A tryptophan on one of the target's strands offers a broad aromatic surface to a binder, on a face that also carries valines, a phenylalanine and several charged side chains. The target is a bacterial single-stranded DNA-binding protein, and the binder is a helical minibinder of 73 residues.

Target sequence: MMGVNKVILIGNLGRDPEMRYTPDRVAVCNFSLATGERRKDPSGNWVDHTEWHRIVTFNKTAEFCNSYLKKGRQVYVEGKIRTNKWQDKEGRDRYTTEIVANTIQFVGTKETANAATDAPVQTQAAAGNEVLESLQSADSLEEPSPVETSFDEDDIPF

Starting design: DFYREAMAYYSAWMILSELGPEDPREKAMEEELLDAARSPAEFRRVIEKWRRTFPEYARFLDQLWSQYASFFQ

The two are predicted to dock like this:
């Protein structure tokens, strides 16, 4: 068929994953993932916005998620998006959008390297600029970690 | 295919999670339906059983069936 259905996310888990096995012993795991951005509101002020995503995965990837991911963990996700329409008990239309993930990898450094994916994330940077940032004793600075994101389960809309 | 059945299971799991955890009838319904979810024929039979047993859930069960069955068209 024509078209591309591809989703790529980097974000943080909103709660621990949930996993079940189907009667045919297929592992099914789901979790919520937060991605953040800054937006300008109509008044011109910058505000933070968090988008929440439903992630589902299967088989070995599901077992990996259930065994190694926890609330707050940062992951890279690739998959495809799908939306289901159904009616709830009151007869109202509901639309559920989810990402069926085929790739999930750690991002960042929590150093239990045995489950670690590849080395620390390489980032595509403009060639040649990195030297400037490490000029002085950049190592004596705390690593330039972004603000750690943490979420209450009450912040998850689903 | 292989993911079709797992997706159908997941869909049912998510919809059934709207049932209250404290009602013994709803717990029994959820457990039996999830156990039946590997086969459309078995899932349909269990849907019809509960639909007759608890008519107040008929609309919910019809929607659950519709979502589940869509993976087996």
């Amino acid at each position: 068929m024509m078209g591309v259905n591809k989703v790529i996310l980097i974000g943080n888990l909103g709660r621990d994953p949930e996993m079940r096995y189907t009667p045919d012993r297929v592992a099914v795991c789901n979790f919520s993932l937060a991605t953040g951005e800054r937006r300008k509101d109509p008044s011109g002020n910058w505000v933070d916005h968090t988008e929440w995503h439903r992630i589902v995965t299967f088989n070995k990837t599901a077992e990996f998620c259930n065994s190694y991911l926890k609330k707050g963990r940062q992951v890279y996700v690739e998959g495809k998006i799908r939306t289901n329409k159904w009616q709830d008990k009151e007869g109202r239309d509901r639309y559920t959008t989810e990402i069926v993930a085929n790739t999930i990898q750690f991002v960042g450094t929590k150093e239990t390297a045995n489950a670690a994916t590849d080395a620390p994330v390489q980032t595509q940077a403009a060639a040649g600029n990195e030297v400037l940032e490490s000029l002085q004793s950049a190592d004596s600075l705390e690593e330039p970690s972004p603000v750690e994101t943490s979420f209450d389960e009450d912040d998850i809309p689903f | 295919d292989f993911y079709r059945e797992a997706m159908a299971y997941y869909s049912a799991w998510m919809i059934l999670s709207e049932l209250g955890p404290e009602d013994p009838r709803e717990k029994a319904m959820e457990e039996e339906l999830l156990d039946a979810a590997r086969s459309p024929a078995e899932f349909r039979r269990v849907i019809e059983k509960w639909r007759r047993t608890f008519p107040e859930y008929a609309r919910f069960l019809d929607q659950l069936w519709s979502q589940y069955a869509s993976f087996f068209q």

At the start, the binder's first helix lies across the target's strands, while its fourth helix runs beside that tryptophan, Trp86. Every structure here is a model, and every effect on binding is computed from those models rather than measured. Each design adds one mutation to the best design so far and is compared with it.

## Design 1: position 71

What does Phe71Gly do in the binder's fourth helix?

Result: Predicted affinity falls. Phe71 rests against target Arg82, whereas glycine makes no lasting contact, and binder Tyr3 also leaves target Phe58. Losing the ring's packing surface probably matters, and glycine may loosen the helix too. Phe71 stays.

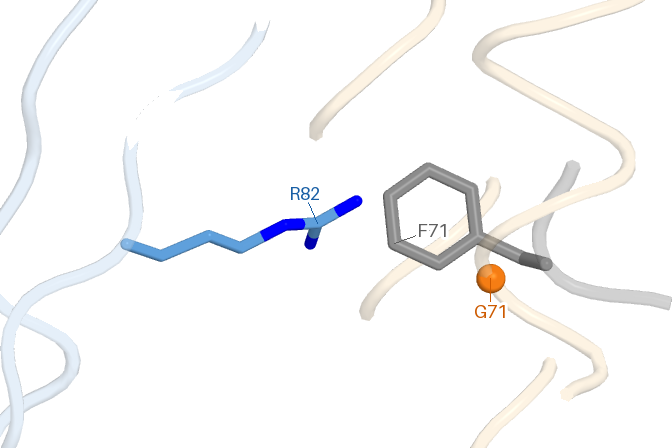
Phe71Gly beside target Arg82, with the old side chain in gray, the new in orange and target residues in blue. These views use one predicted model apiece and draw its polar contacts as dashes; a bond that most other predictions lack is treated as absent in the text.

## Design 2: position 63

How does Gln63Ser, also in the fourth helix, fare?

Result: It brings a predicted gain. Like glutamine, serine touches target Gln87 and hydrogen-bonds to its backbone, but it also meets Trp86, which binder Gln67 now leaves. Binder Tyr10, Tyr57 and Phe60 gain contacts with target Phe58, Lys89 and Asp88, respectively. The shorter polar side chain may let the helix settle closer. Ser63 is carried forward.

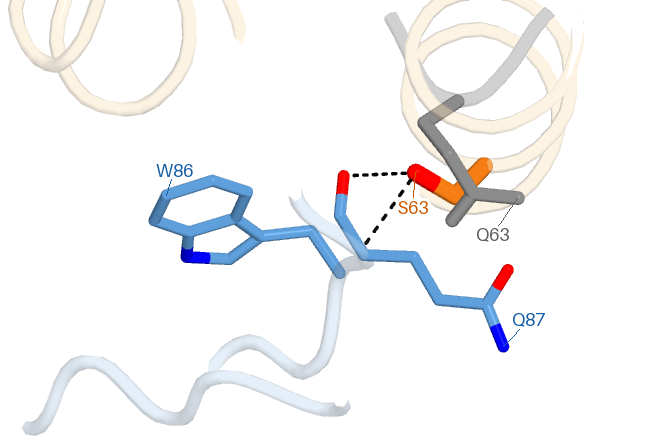
Gln63Ser with target Trp86 and Gln87.

## Design 3: position 26

What follows from Glu26Ala in the second helix?

Result: The predicted loss is large. In the best design so far, Glu26 forms a salt bridge with Lys89 on a target loop. Alanine, short and uncharged, has no stable contact, and binder Tyr10 also loses target Phe58. The missing charge pair is the likeliest cause. Glu26 is retained.

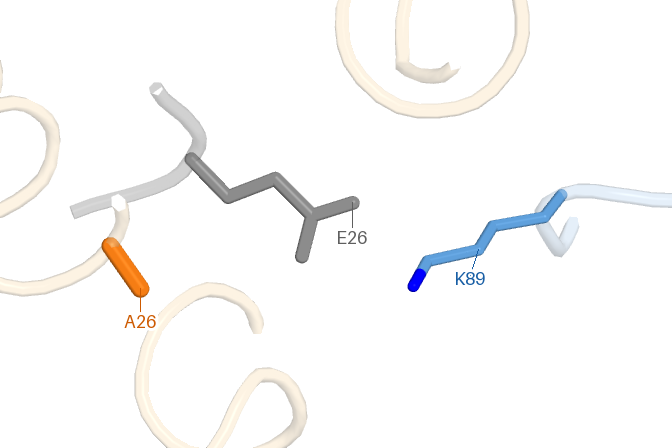
Glu26Ala with target Lys89.

## Design 4: position 34

How does Leu34Lys in the second helix compare?

Result: It underperforms in silico. Leucine only grazes target Arg20 and Pro23, and lysine holds no contact. The first helix's contacts shift: binder Tyr9 trades target Thr22 and Pro23 for Arg20, Met7 loses target Val100, and Tyr3 and Met14 reach target Val26 and Thr96. A positive charge near Arg20, or poorer packing within the binder, could be responsible. Leu34 remains.

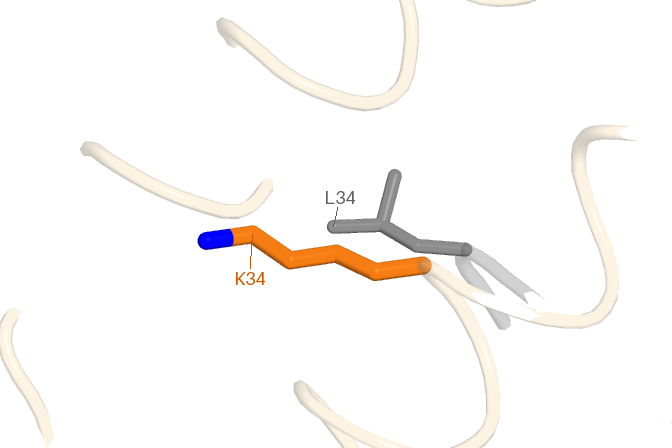
Leu34Lys with the old binder laid onto the new pose, and no target residue near enough to draw.

## Design 5: position 67

What is the effect of Gln67Val in the fourth helix?

Result: The design ranks higher. Glutamine lies against target Asn84 and hydrogen-bonds to it and to the Lys85 backbone. Valine keeps only the packing on Asn84, and binder Tyr10 loses target Phe58. These contacts do not explain the gain, though a compact nonpolar side chain may cost less to bury than a flexible amide. Val67 joins Ser63 in the best design so far.

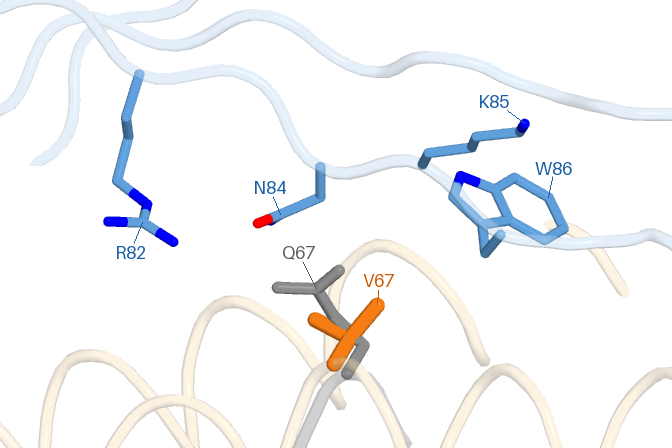
Gln67Val with target Arg82, Asn84, Lys85 and Trp86.

## Design 6: position 60

Does Phe60Tyr in the fourth helix alter the ranking?

Result: It is predicted to be neutral. Either ring sits against target Trp86, Asp88 and Lys89, so the hydroxyl seems to add little. Elsewhere, binder Glu18 nears the like-charged target Asp88, and binder Arg59 leaves target Gly91. Phe60 is kept.

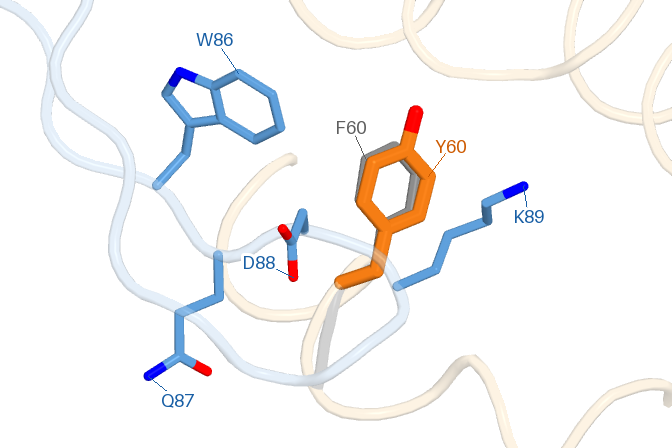
Phe60Tyr with target Trp86, Gln87, Asp88 and Lys89.

## Design 7: position 71

What happens with Phe71Tyr?

Result: Predicted affinity holds steady. Tyrosine preserves the packing on target Arg82 and adds a hydrogen bond to it. Taken with the glycine design, this suggests that the ring supplies the useful interaction. Phe71 stays.

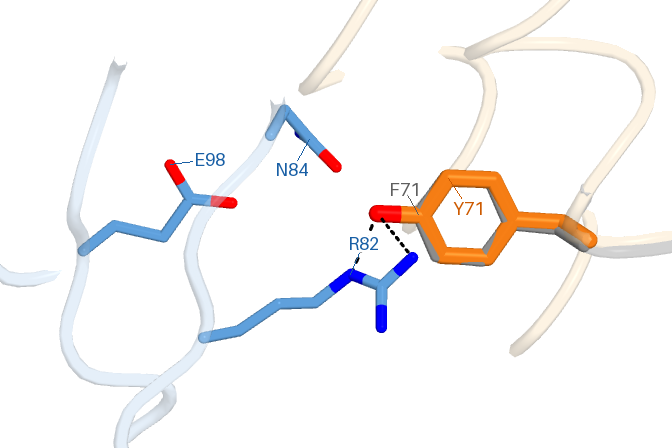
Phe71Tyr with target Arg82, Asn84 and Glu98.

## Design 8: position 9

How does Tyr9Trp in the first helix perform?

Result: It ranks about level. Tyrosine covers target Thr22 and Pro23, and the larger ring extends to Arg20 and Val28. However, binder Glu30 loses its salt bridge to Arg20. The added surface brings no net benefit, and Tyr9 remains.

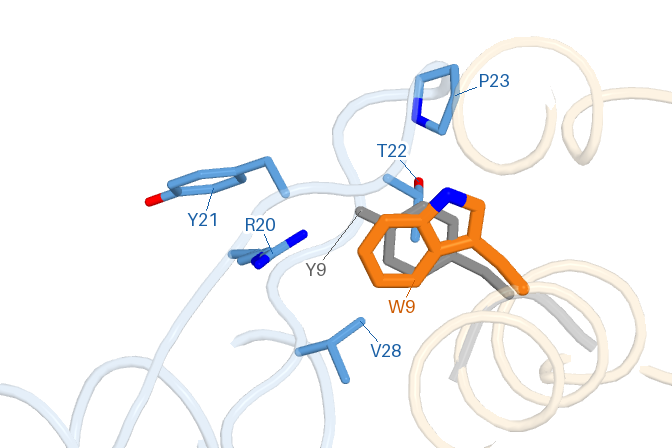
Tyr9Trp with target Arg20, Thr22, Pro23 and Val28.

## Design 9: position 56

What does Glu56Asp do in a binder loop?

Result: There is no clear predicted gain or loss. Both acids only brush target Lys89, probably too lightly for their length to matter. Glu56 is retained.

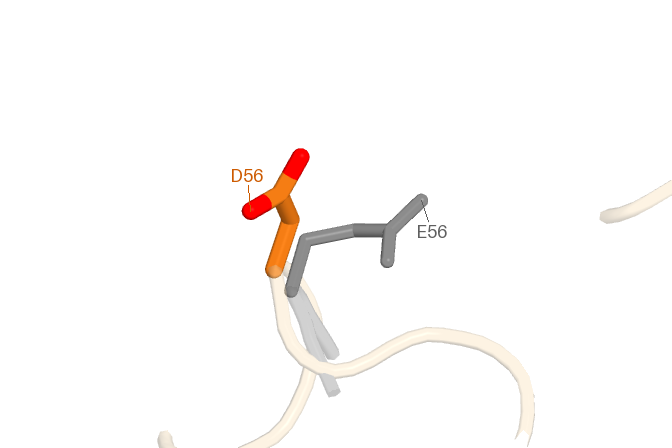
Glu56Asp, with no target residue close enough to show.

## Design 10: position 6

How does Ala6Ser in the first helix compare?

Result: The ranking is essentially unchanged. Alanine fits against target Val26 and Phe58, while serine keeps only Phe58. Binder Tyr10 and Trp13 pick up target Phe58 and Met19, and binder Glu5 no longer sits near the like-charged target Asp24. Either small side chain appears to fit, and Ala6 stays.

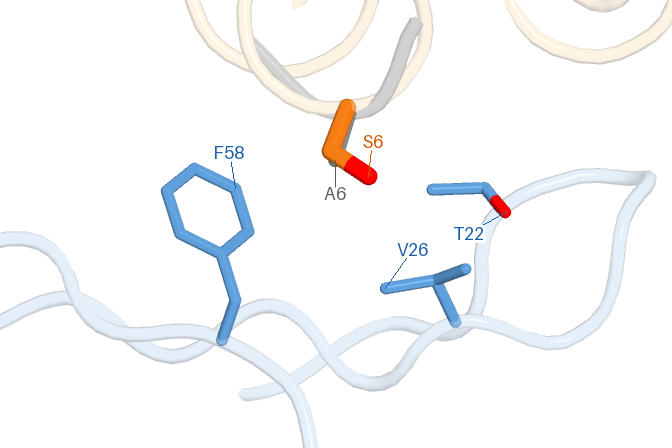
Ala6Ser with target Thr22, Val26 and Phe58.

## Design 11: position 2

What comes of Phe2Tyr at the start of the first helix?

Result: The mutation is neutral in silico. Tyrosine keeps phenylalanine's contacts with target Val26 and Asn59 and adds a hydrogen bond to Asn59. That bond may merely replace one to water. Phe2 is kept.

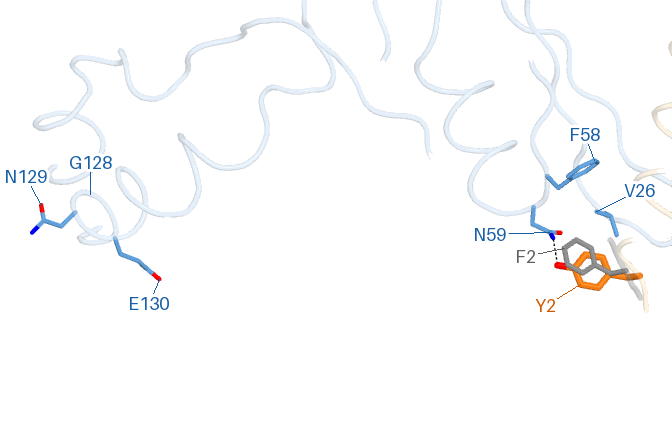
Phe2Tyr with target Val26, Phe58 and Asn59.

## Design 12: position 30

What is the effect of Glu30Asp in the second helix?

Result: Predicted affinity barely moves. The shorter acid gives up the salt bridge to target Arg20, and binder Phe60 loses target Asp88. This bridge seems more dispensable than that of Glu26, although aspartate, unlike alanine, preserves the charge. Glu30 remains.

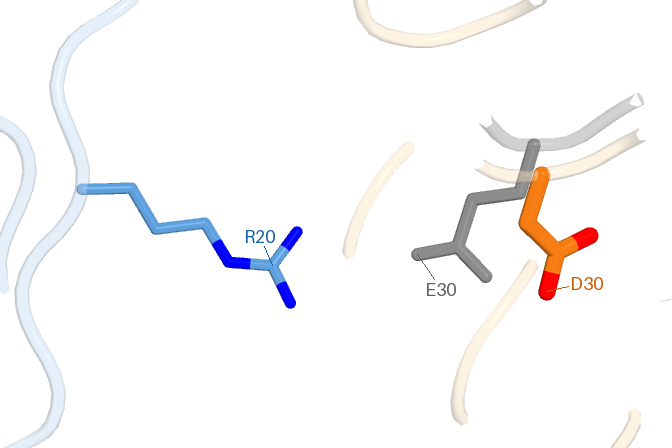
Glu30Asp with target Arg20.

## Design 13: position 56

How does Glu56Ser fare?

Result: It performs comparably in silico. Serine skims target Lys89 as glutamate does, so charge appears unimportant here. Binder Glu5 moves away from target Asp24, and binder Arg59 from target Gly91. Glu56 stays.

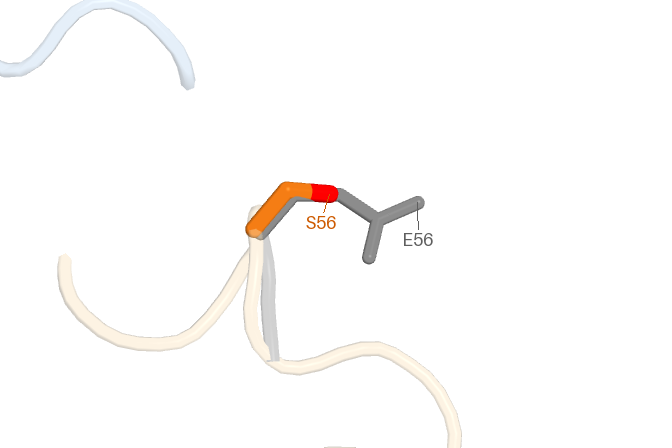
Glu56Ser, with no target residue within drawing range.

## Design 14: position 2

What happens with Phe2Arg?

Result: The design ranks neither clearly higher nor lower. Arginine still lies on target Val26 but exchanges the Asn59 contact for a hydrogen bond to the Asp24 backbone, while binder Tyr10 regains target Phe58. Its long aliphatic stem may stand in for the ring. Phe2 is retained.

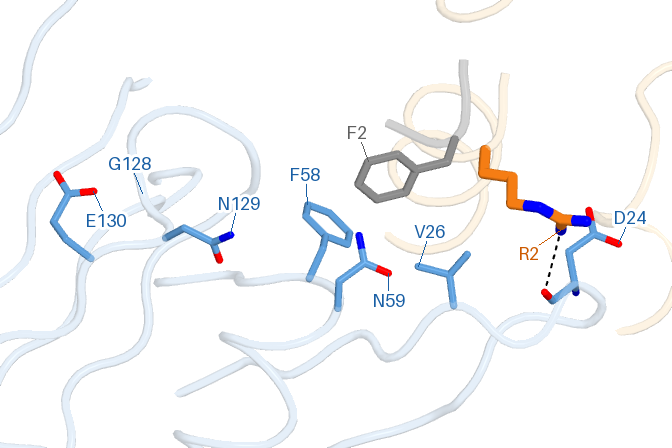
Phe2Arg with target Asp24, Val26, Phe58 and Asn59.

## Design 15: position 11

Does Ser11Ala in the first helix change the outcome?

Result: It is predicted to be neutral. Serine hydrogen-bonds to target Asn84, which alanine scarcely reaches, and binder Glu5 again moves away from target Asp24. The bond may be worth little, or alanine's preference for helices may compensate. Ser11 is kept.

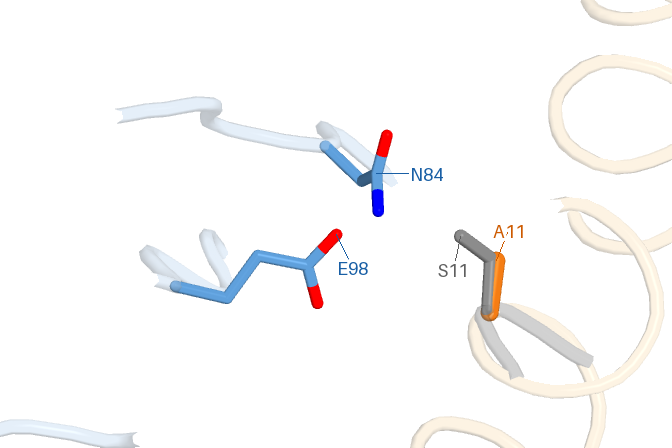
Ser11Ala with target Asn84 and Glu98.

## Design 16: position 9

How does Tyr9Phe compare?

Result: Predicted affinity is much the same. Phenylalanine retains target Thr22 and Pro23 and adds Arg20. Binder Trp13, Met14 and Leu34 gain contacts with target Met19, Asn30 and Arg20, respectively. Every aromatic ring tried here serves about equally, and Tyr9 stays.

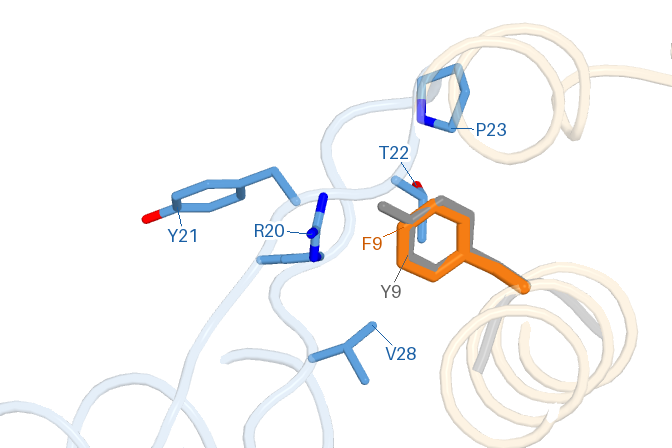
Tyr9Phe with target Arg20, Thr22, Pro23 and Val28.

## What this target asks of a binder

The best design overall carries Gln63Ser and Gln67Val. It ranks far higher than the starting design, and its interface is modelled with confidence.

Final design: DFYREAMAYYSAWMILSELGPEDPREKAMEEELLDAARSPAEFRRVIEKWRRTFPEYARFLDSLWSVYASFFQ

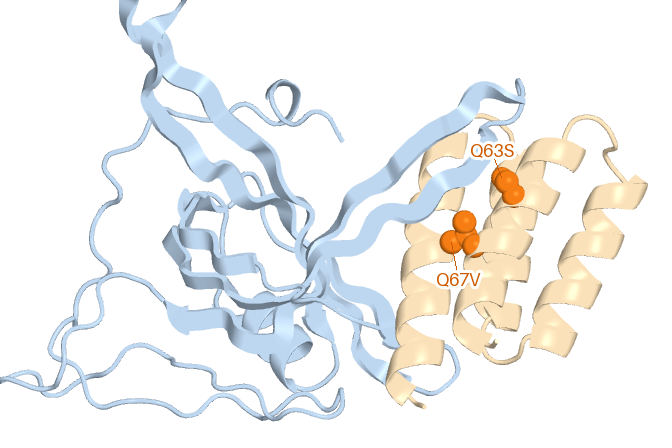
The whole final complex, with the target pale blue, the binder pale orange and the side chains that differ from the start as orange spheres.

In the models, the binder's first helix supplies a broad, largely nonpolar face. Tyr3, Ala6 and Met7 meet target Phe58, Tyr10 covers target Val28, Asn30, Val56 and Glu98, and Trp13 lies on target Glu18, Arg20 and Val28. Binder Ile15, Glu18, Phe60 and Ser63 gather around target Trp86. Of these binder positions, only 6, 60 and 63 are varied, so the others' importance rests on contacts alone.

The predictions favor an acid at binder position 26 to pair with target Lys89, and an aromatic ring at 71 against target Arg82. Along the target strand from Asn84 to Gln87, they favor compact side chains over glutamine: serine at 63, which keeps the backbone hydrogen bond, and valine at 67. They tolerate different aromatic rings at 9 and 60, either alanine or serine at 6 and 11, a shorter acid at 30, and varied chemistry at 2 and 56.

The predictions disfavor cutting away the ring at 71, putting lysine in place of Leu34 and, above all, removing the acid at 26. They give no clear reward for adding a hydrogen bond through a tyrosine hydroxyl at 2 or 71.